Q: The target is bacterial holo-[acyl-carrier-protein] synthase: MALNSGIDVISITRIRNAARSARFLERVFTRGELDYAYSKRDPHRHLAGRFAAKEACLKALRGSNQGAVSFKDIEVVKRDGGRPAITLGPTAKELLGTKKAHLSISYSGDIALAFVSIA

The starting binder is a nanobody, numbered sequentially along its chain: DVQLVESGGGLVQAGGSLRLSCAASGFYFHIFNMYWGRQAPGKGREWVSGISFTGTETAYASSVKGRFTISRDNAKNTLYLQMNNLKPEDTALYYCAKPTRIDLDDLGGVPNAYWGQGTQVTVSS

Here is the predicted structure of the unmutated complex.
Amino acid sequence: MALNSGIDVISITRIRNAARSARFLERVFTRGELDYAYSKRDPHRHLAGRFAAKEACLKALRGSNQGAVSFKDIEVVKRDGGRPAITLGPTAKELLGTKKAHLSISYSGDIALAFVSIA
Amino acid sequence: DVQLVESGGGLVQAGGSLRLSCAASGFYFHIFNMYWGRQAPGKGREWVSGISFTGTETAYASSVKGRFTISRDNAKNTLYLQMNNLKPEDTALYYCAKPTRIDLDDLGGVPNAYWGQGTQVTVSS
């Protein structure tokens, strides 16, 4: 079986352009994620990291299911120490059982990269 | 700085119509639900209408439902209130409002908000 992992890379500029659409934001991000990102000086960097994290998480979950989980079922939150972490809605949490989703996000230039591992 | 500038008020006879505008700047307009409120002389501030940030959901106070229509143009950063079949009891200072947070989904009633200076609507009998 595939490792329960996924990776995604996204252009911050592409997210900035897409974020002009209220409907894109509504379809992809939770209201909490929007509140967090738009409280920051560069909201689109934070949105890009969260988008990549959601995509990486969806990729990691595909080995277990055929897409019952949507972007809105995956929420990126801050934990103590400021590290991003994933919170899952009921459908995705049921797929994980006792396993946990581990997230890492990195940035370079106009690129956001996220890696998700389920173990 | 958040700026909300209302316009389009005036004196109108009962049964008439007005269209209010609220020009917004200093924030990402398209991510906030937006609201209209009003304050009649000697009364407290009253919620009138709300609209979701995508423009797909709206809510109205019972006193204006069927007569007022809220809308928005996210490309122009502008909120609108079309007011038809105006009555003397609609006389008030009308304000647009931007909530302080974007994670509030309730369109019925105004949360903590930044308010404009208002535009006067006076309906004569």

A: Every structure and binding outcome here is predicted rather than measured.

Q: Would N33R+F53H hurt how this binder sticks to the target?

A: Yes, it's predicted to hurt badly. The binder's Phe53 rests against the target's Ala22, Glu26 and Arg31, while the binder's Asn33 grazes that arginine. The variant has no reliably modelled placement. Charge repulsion or poorer hydrophobic packing could be responsible, and the starting design stays.

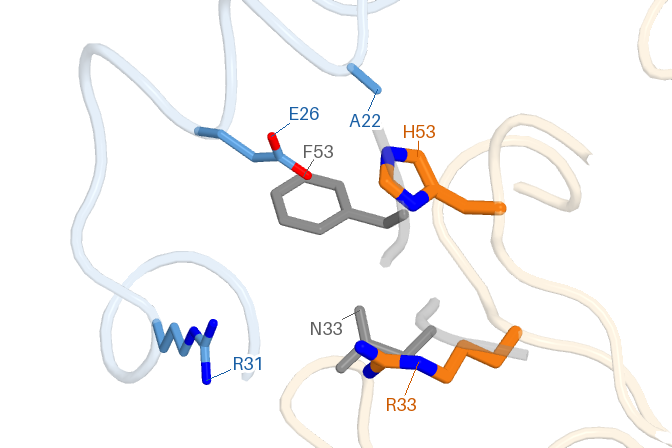
F53H and N33R, with old side chains gray, new ones orange, and target Ala22, Glu26 and Arg31 blue. Each close-up shows one of several predicted models, with close polar atoms joined by dashes; the text goes by what most predictions agree on, which may be fewer bonds.

Q: Tell me whether T100K leaves binding better or worse than the starting design.

A: Better, by prediction, so this becomes the best design so far. Neither threonine nor lysine at this CDR3 position keeps in touch with the target, so the contacts don't explain the gain.

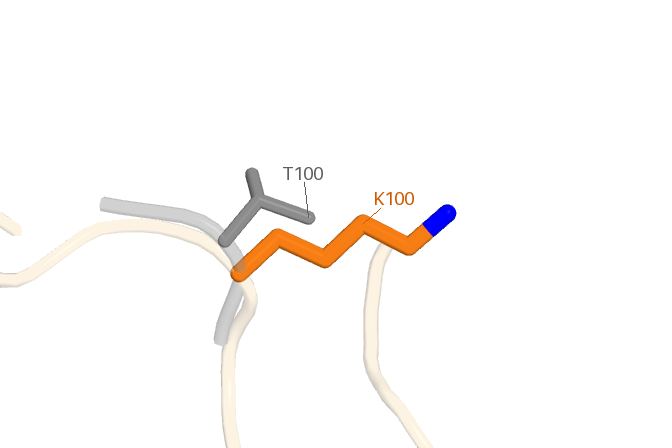
T100K, with no target residue near enough to draw.

Q: Is the effect of N33V+D103N on affinity positive, negative, or null?

A: Strongly negative in the prediction. The binder's Asn33 brushes target Arg31 and its Asp103 lies against it; after the mutations, no dependable complex emerges. Removing polarity and negative charge beside an arginine may be costly, though neither mutation is isolated.

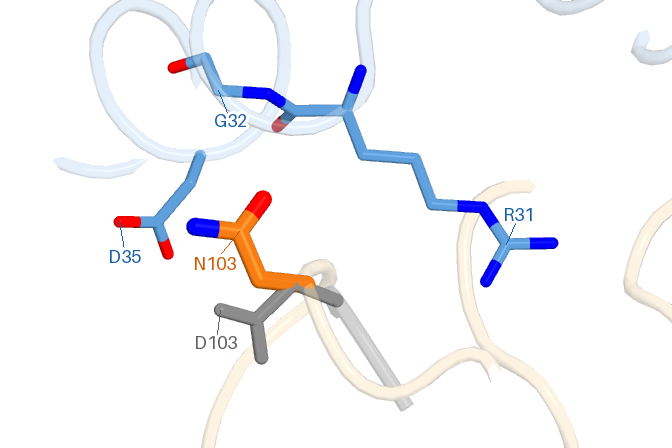
D103N with target Arg31, Gly32 and Asp35.

Q: Would H30Q+I102K hurt binding?

A: Yes, a large loss is expected. Binder His30 hydrogen-bonds to the backbone of target Ala19 and leans on Arg20. Binder Ile102 meets target Leu34 and Asp35, with a backbone hydrogen bond to Arg31. The variant's placement is uncertain. Lysine may suit that partly hydrophobic spot poorly, but losing histidine could also matter.

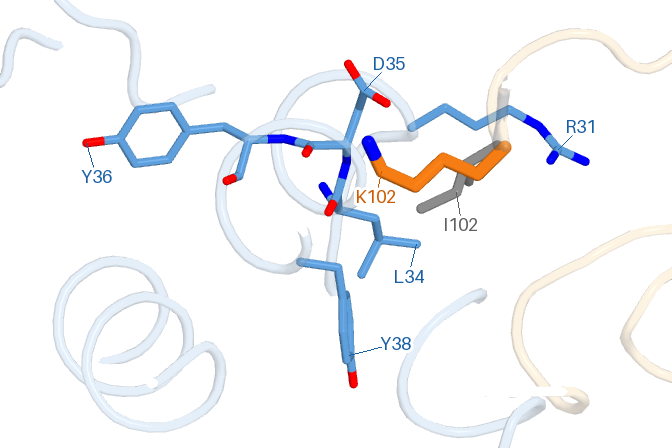
I102K laid onto the earlier design's pose, with target Arg31, Leu34, Asp35, Tyr36 and Tyr38.

Q: Does I31L bind better or worse than the best design so far?

A: Far worse, as modelled. Binder Ile31 sits against target Tyr38, and with leucine the binder finds no convincing position. The side chains are equal in size, so the site seems sensitive to where they branch.

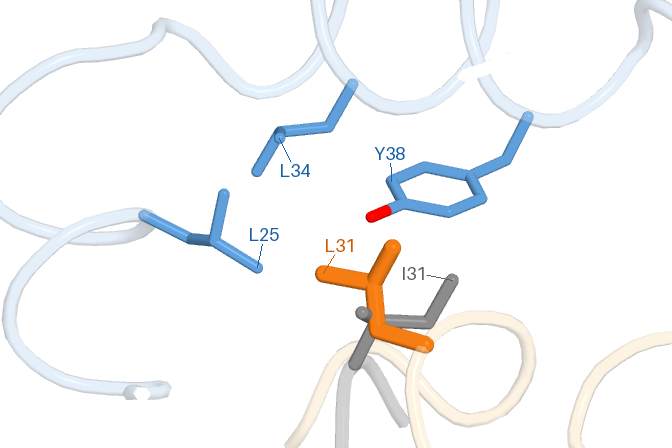
I31L with target Leu25, Leu34 and Tyr38.

Q: Is the effect of R101G+L104Y positive, negative, or null?

A: Negative for predicted affinity. Binder Arg101 forms a salt bridge with target Asp35, and binder Leu104 skims target Arg31. Neither replacement holds a contact. The missing bridge is a plausible cause, though this round can't separate the mutations.

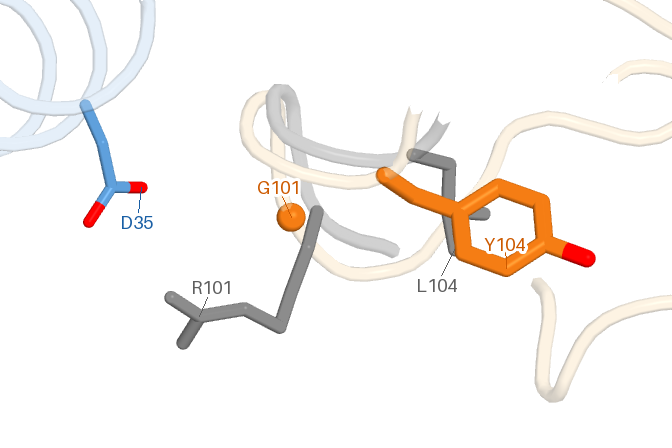
R101G and L104Y with target Asp35.

Q: Would F53W weaken the binder's hold?

A: Yes, it's predicted to hurt. Tryptophan keeps phenylalanine's contacts with target Ala22, Glu26 and Arg31 and also reaches Leu25 and Leu34. Touching more residues need not mean fitting better, and the larger ring may sit awkwardly against these helices.

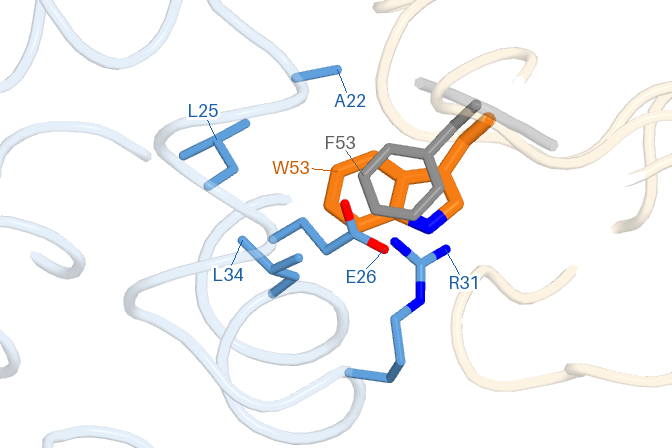
F53W with target Ala22, Leu25, Glu26, Arg31 and Leu34.

Q: Tell me whether L104A leaves binding better or worse.

A: Neither; predicted binding looks about equal. Where leucine only grazes target Arg31, alanine makes a backbone hydrogen bond to it. Binder Ile102 also gains a backbone hydrogen bond to target Asp35 and contact with Tyr38. These bring no clear benefit, so only T100K carries forward.

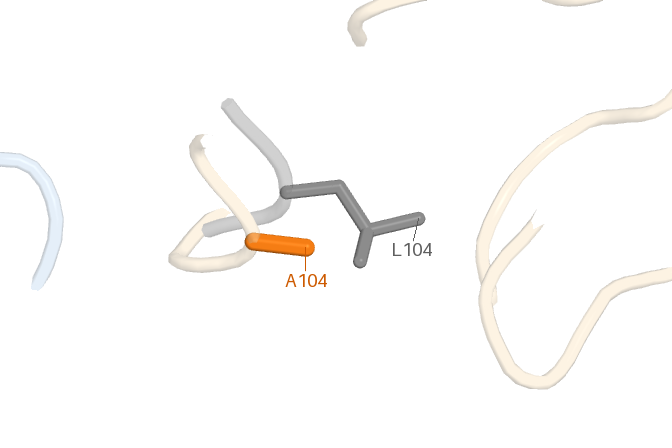
L104A, with no target residue near enough to draw.

Q: Is T54N+D103I positive, negative, or null for affinity?

A: Negative, with a large computed loss. Binder Thr54 lies against target Ala22 and Glu26, and binder Asp103 against target Arg31. The variant has no trustworthy bound arrangement. Asparagine may pack less neatly than threonine, or isoleucine may suit its charged surroundings poorly.

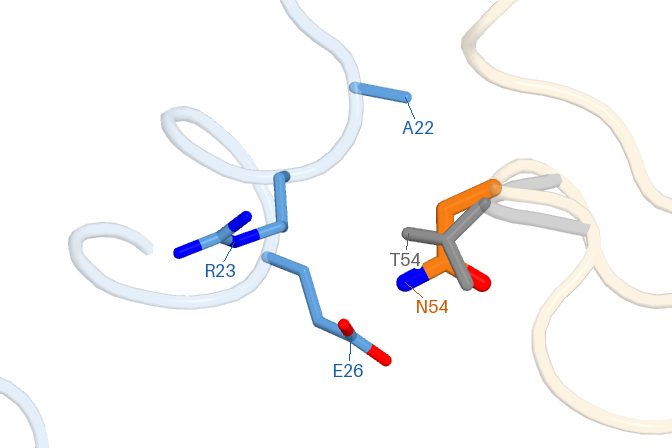
T54N laid onto the earlier design's pose, with target Ala22, Arg23 and Glu26.

Q: Would I31V+L104D hurt how the binder sticks?

A: Yes, it's expected to hurt a great deal. Beforehand, binder Ile31 meets target Tyr38 and binder Leu104 brushes target Arg31; afterward, the complex is too uncertain to read. One mutation trims a side chain and the other adds a charge, and this round alone can't apportion the damage.

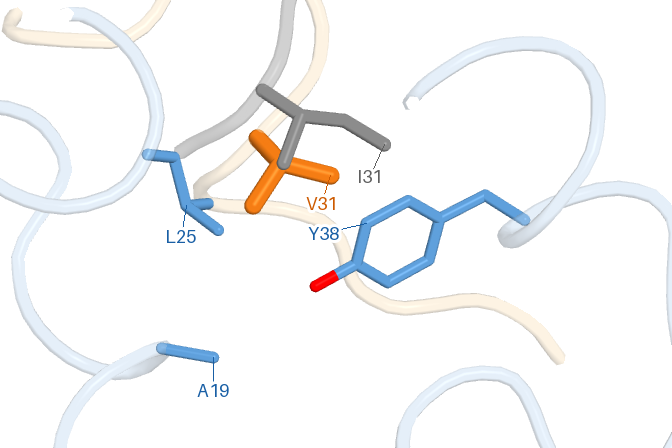
I31V with target Ala19, Leu25 and Tyr38.

Q: Does I31V alone bind better or worse than the best design so far?

A: Far better in the prediction, and it joins T100K. Valine keeps the contact with target Tyr38 and adds Leu25, while binder Ile102 gains a backbone hydrogen bond to target Asp35 and contact with Tyr38. Valine branches near the backbone like isoleucine but is smaller, which may let the binder settle more snugly. This implicates L104D in the previous round, at least alongside valine, perhaps because CDR3 is already rich in aspartates.

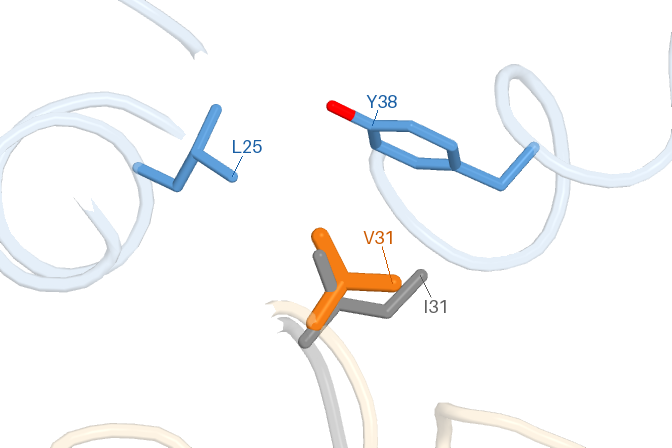
I31V with target Leu25 and Tyr38.

Q: Is the effect of N33D+P111K positive, negative, or null?

A: Positive for modelled affinity, and both mutations are kept. Binder Asp33 turns a glancing contact with target Arg31 into a salt bridge, while binder Asp105 loses its bridge to that arginine. The binder's Ile102 gains packing with target Arg31 and its Asp103 with target Gly32, though its Val31 leaves target Leu25. Binder position 111 has no lasting contact before or after, so Asp33 is the likelier contributor, but it isn't tested alone.

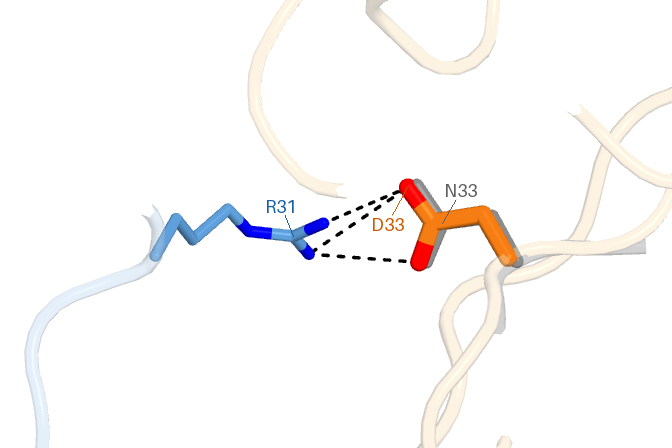
N33D with target Arg31.

Q: Would R101L hurt binding?

A: Yes, the predicted loss is large. Leucine still touches target Asp35 but cannot form arginine's salt bridge. The packing of binder Ile102 with target Arg31 and of binder Asp103 with target Gly32 also disappears. Position 101 appears to need its positive charge.

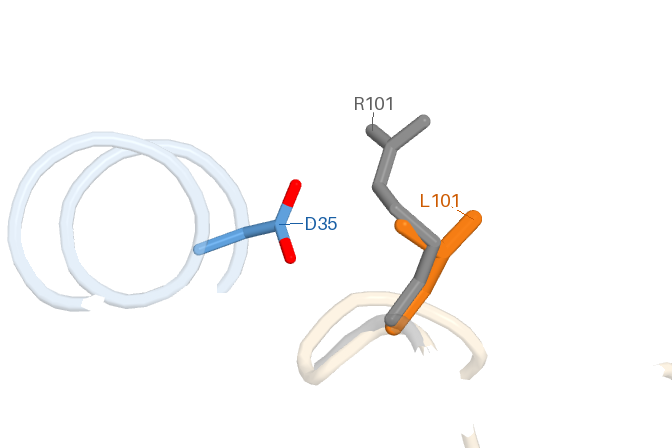
R101L with target Asp35.

Q: Tell me whether F53N+D103Y leaves binding better or worse.

A: Far worse, by prediction. Binder Phe53 rests on target Ala22, Glu26 and Arg31, and binder Asp103 on target Arg31, Gly32 and Asp35. With both replaced, the binder can't be placed reliably. Losing the ring at 53 may leave a gap, or adding one at 103 may crowd the helix.

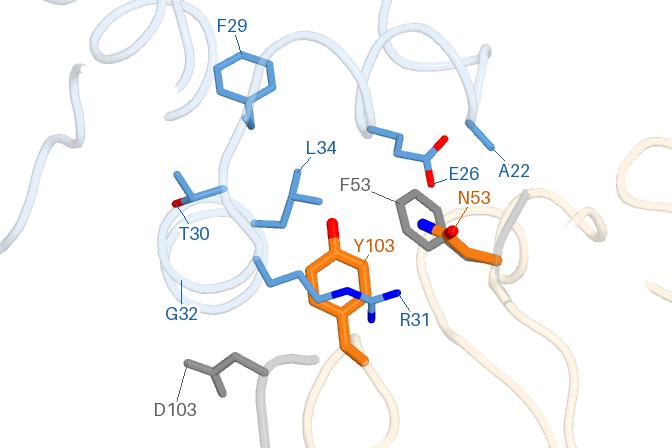
D103Y and F53N laid onto the earlier design's pose, with target residues including Ala22, Glu26, Arg31 and Gly32.

Q: Is the effect of D103G on affinity positive, negative, or null?

A: Roughly null, as computed, and it isn't kept. Binder Asp103 lies against target Arg31, Gly32 and the like-charged Asp35. Glycine only skims Arg31, and binder Ile102 loses its backbone hydrogen bond to that residue. Relief from repulsion may offset the lost contacts.

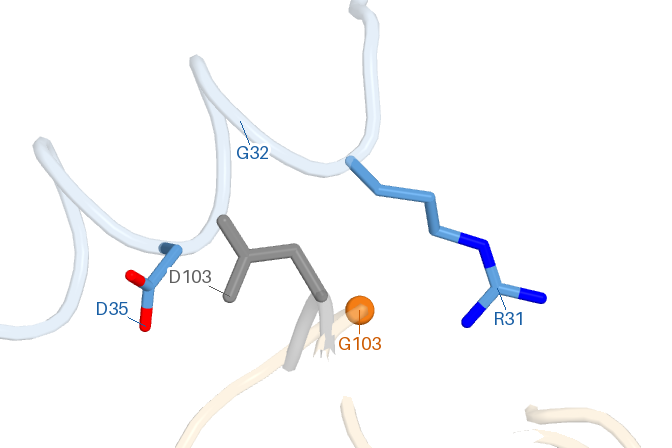
D103G with target Arg31, Gly32 and Asp35.

Q: Would Y28D hurt how the binder sticks?

A: Yes, it's predicted to hurt severely. Binder Tyr28 lies against target Tyr38, Pro43 and His44, and with aspartate no credible complex emerges. A short, charged side chain is probably a poor substitute for tyrosine among those rings.

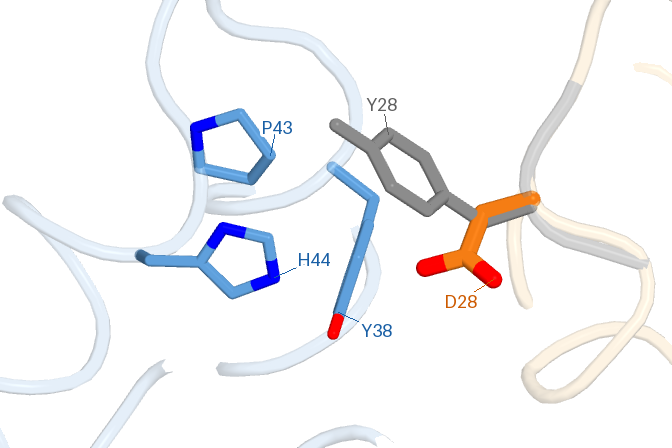
Y28D laid onto the earlier design's pose, with target Tyr38, Pro43 and His44.

Q: Which design ranks best overall?

A: The one carrying I31V+N33D+T100K+P111K, predicted to bind far better than the start, with a confidently modelled interface: DVQLVESGGGLVQAGGSLRLSCAASGFYFHVFDMYWGRQAPGKGREWVSGISFTGTETAYASSVKGRFTISRDNAKNTLYLQMNNLKPEDTALYYCAKPKRIDLDDLGGVKNAYWGQGTQVTVSS

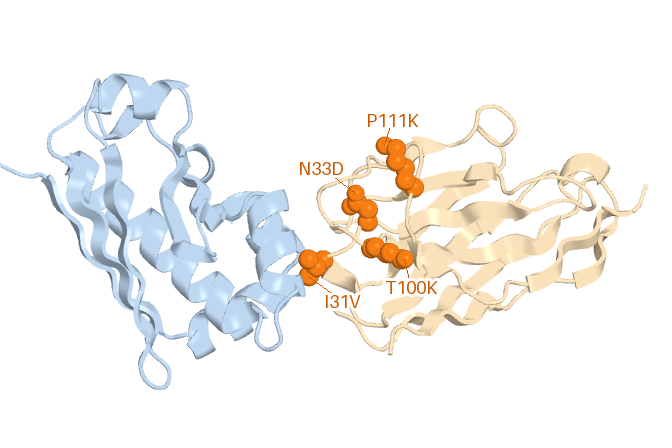
The final complex, with the target pale blue, the binder pale orange, and side chains that differ from the start as orange spheres.

Q: What does this target want from a binder?

A: The predictions favor close-fitting side chains and paired charges on a mostly helical surface. In CDR1, that means Tyr28 and a compact Val31 against target Tyr38, and Asp33 opposite target Arg31. In CDR2, Phe53 covers target Ala22, Glu26 and Arg31. In CDR3, Arg101 bridges to target Asp35, and hydrophobic Ile102 lies along the same helix. Binder His30 and Thr54 add contacts, though they, like Ile102, are never changed alone. Lys100 is favored without an evident contact.

The predictions disfavor leucine at binder position 31, tryptophan at 53, aspartate at 28 and an uncharged residue at 101, and probably aspartate at 104. Glycine at 103 and alanine at 104 are each tolerated, without a clear gain.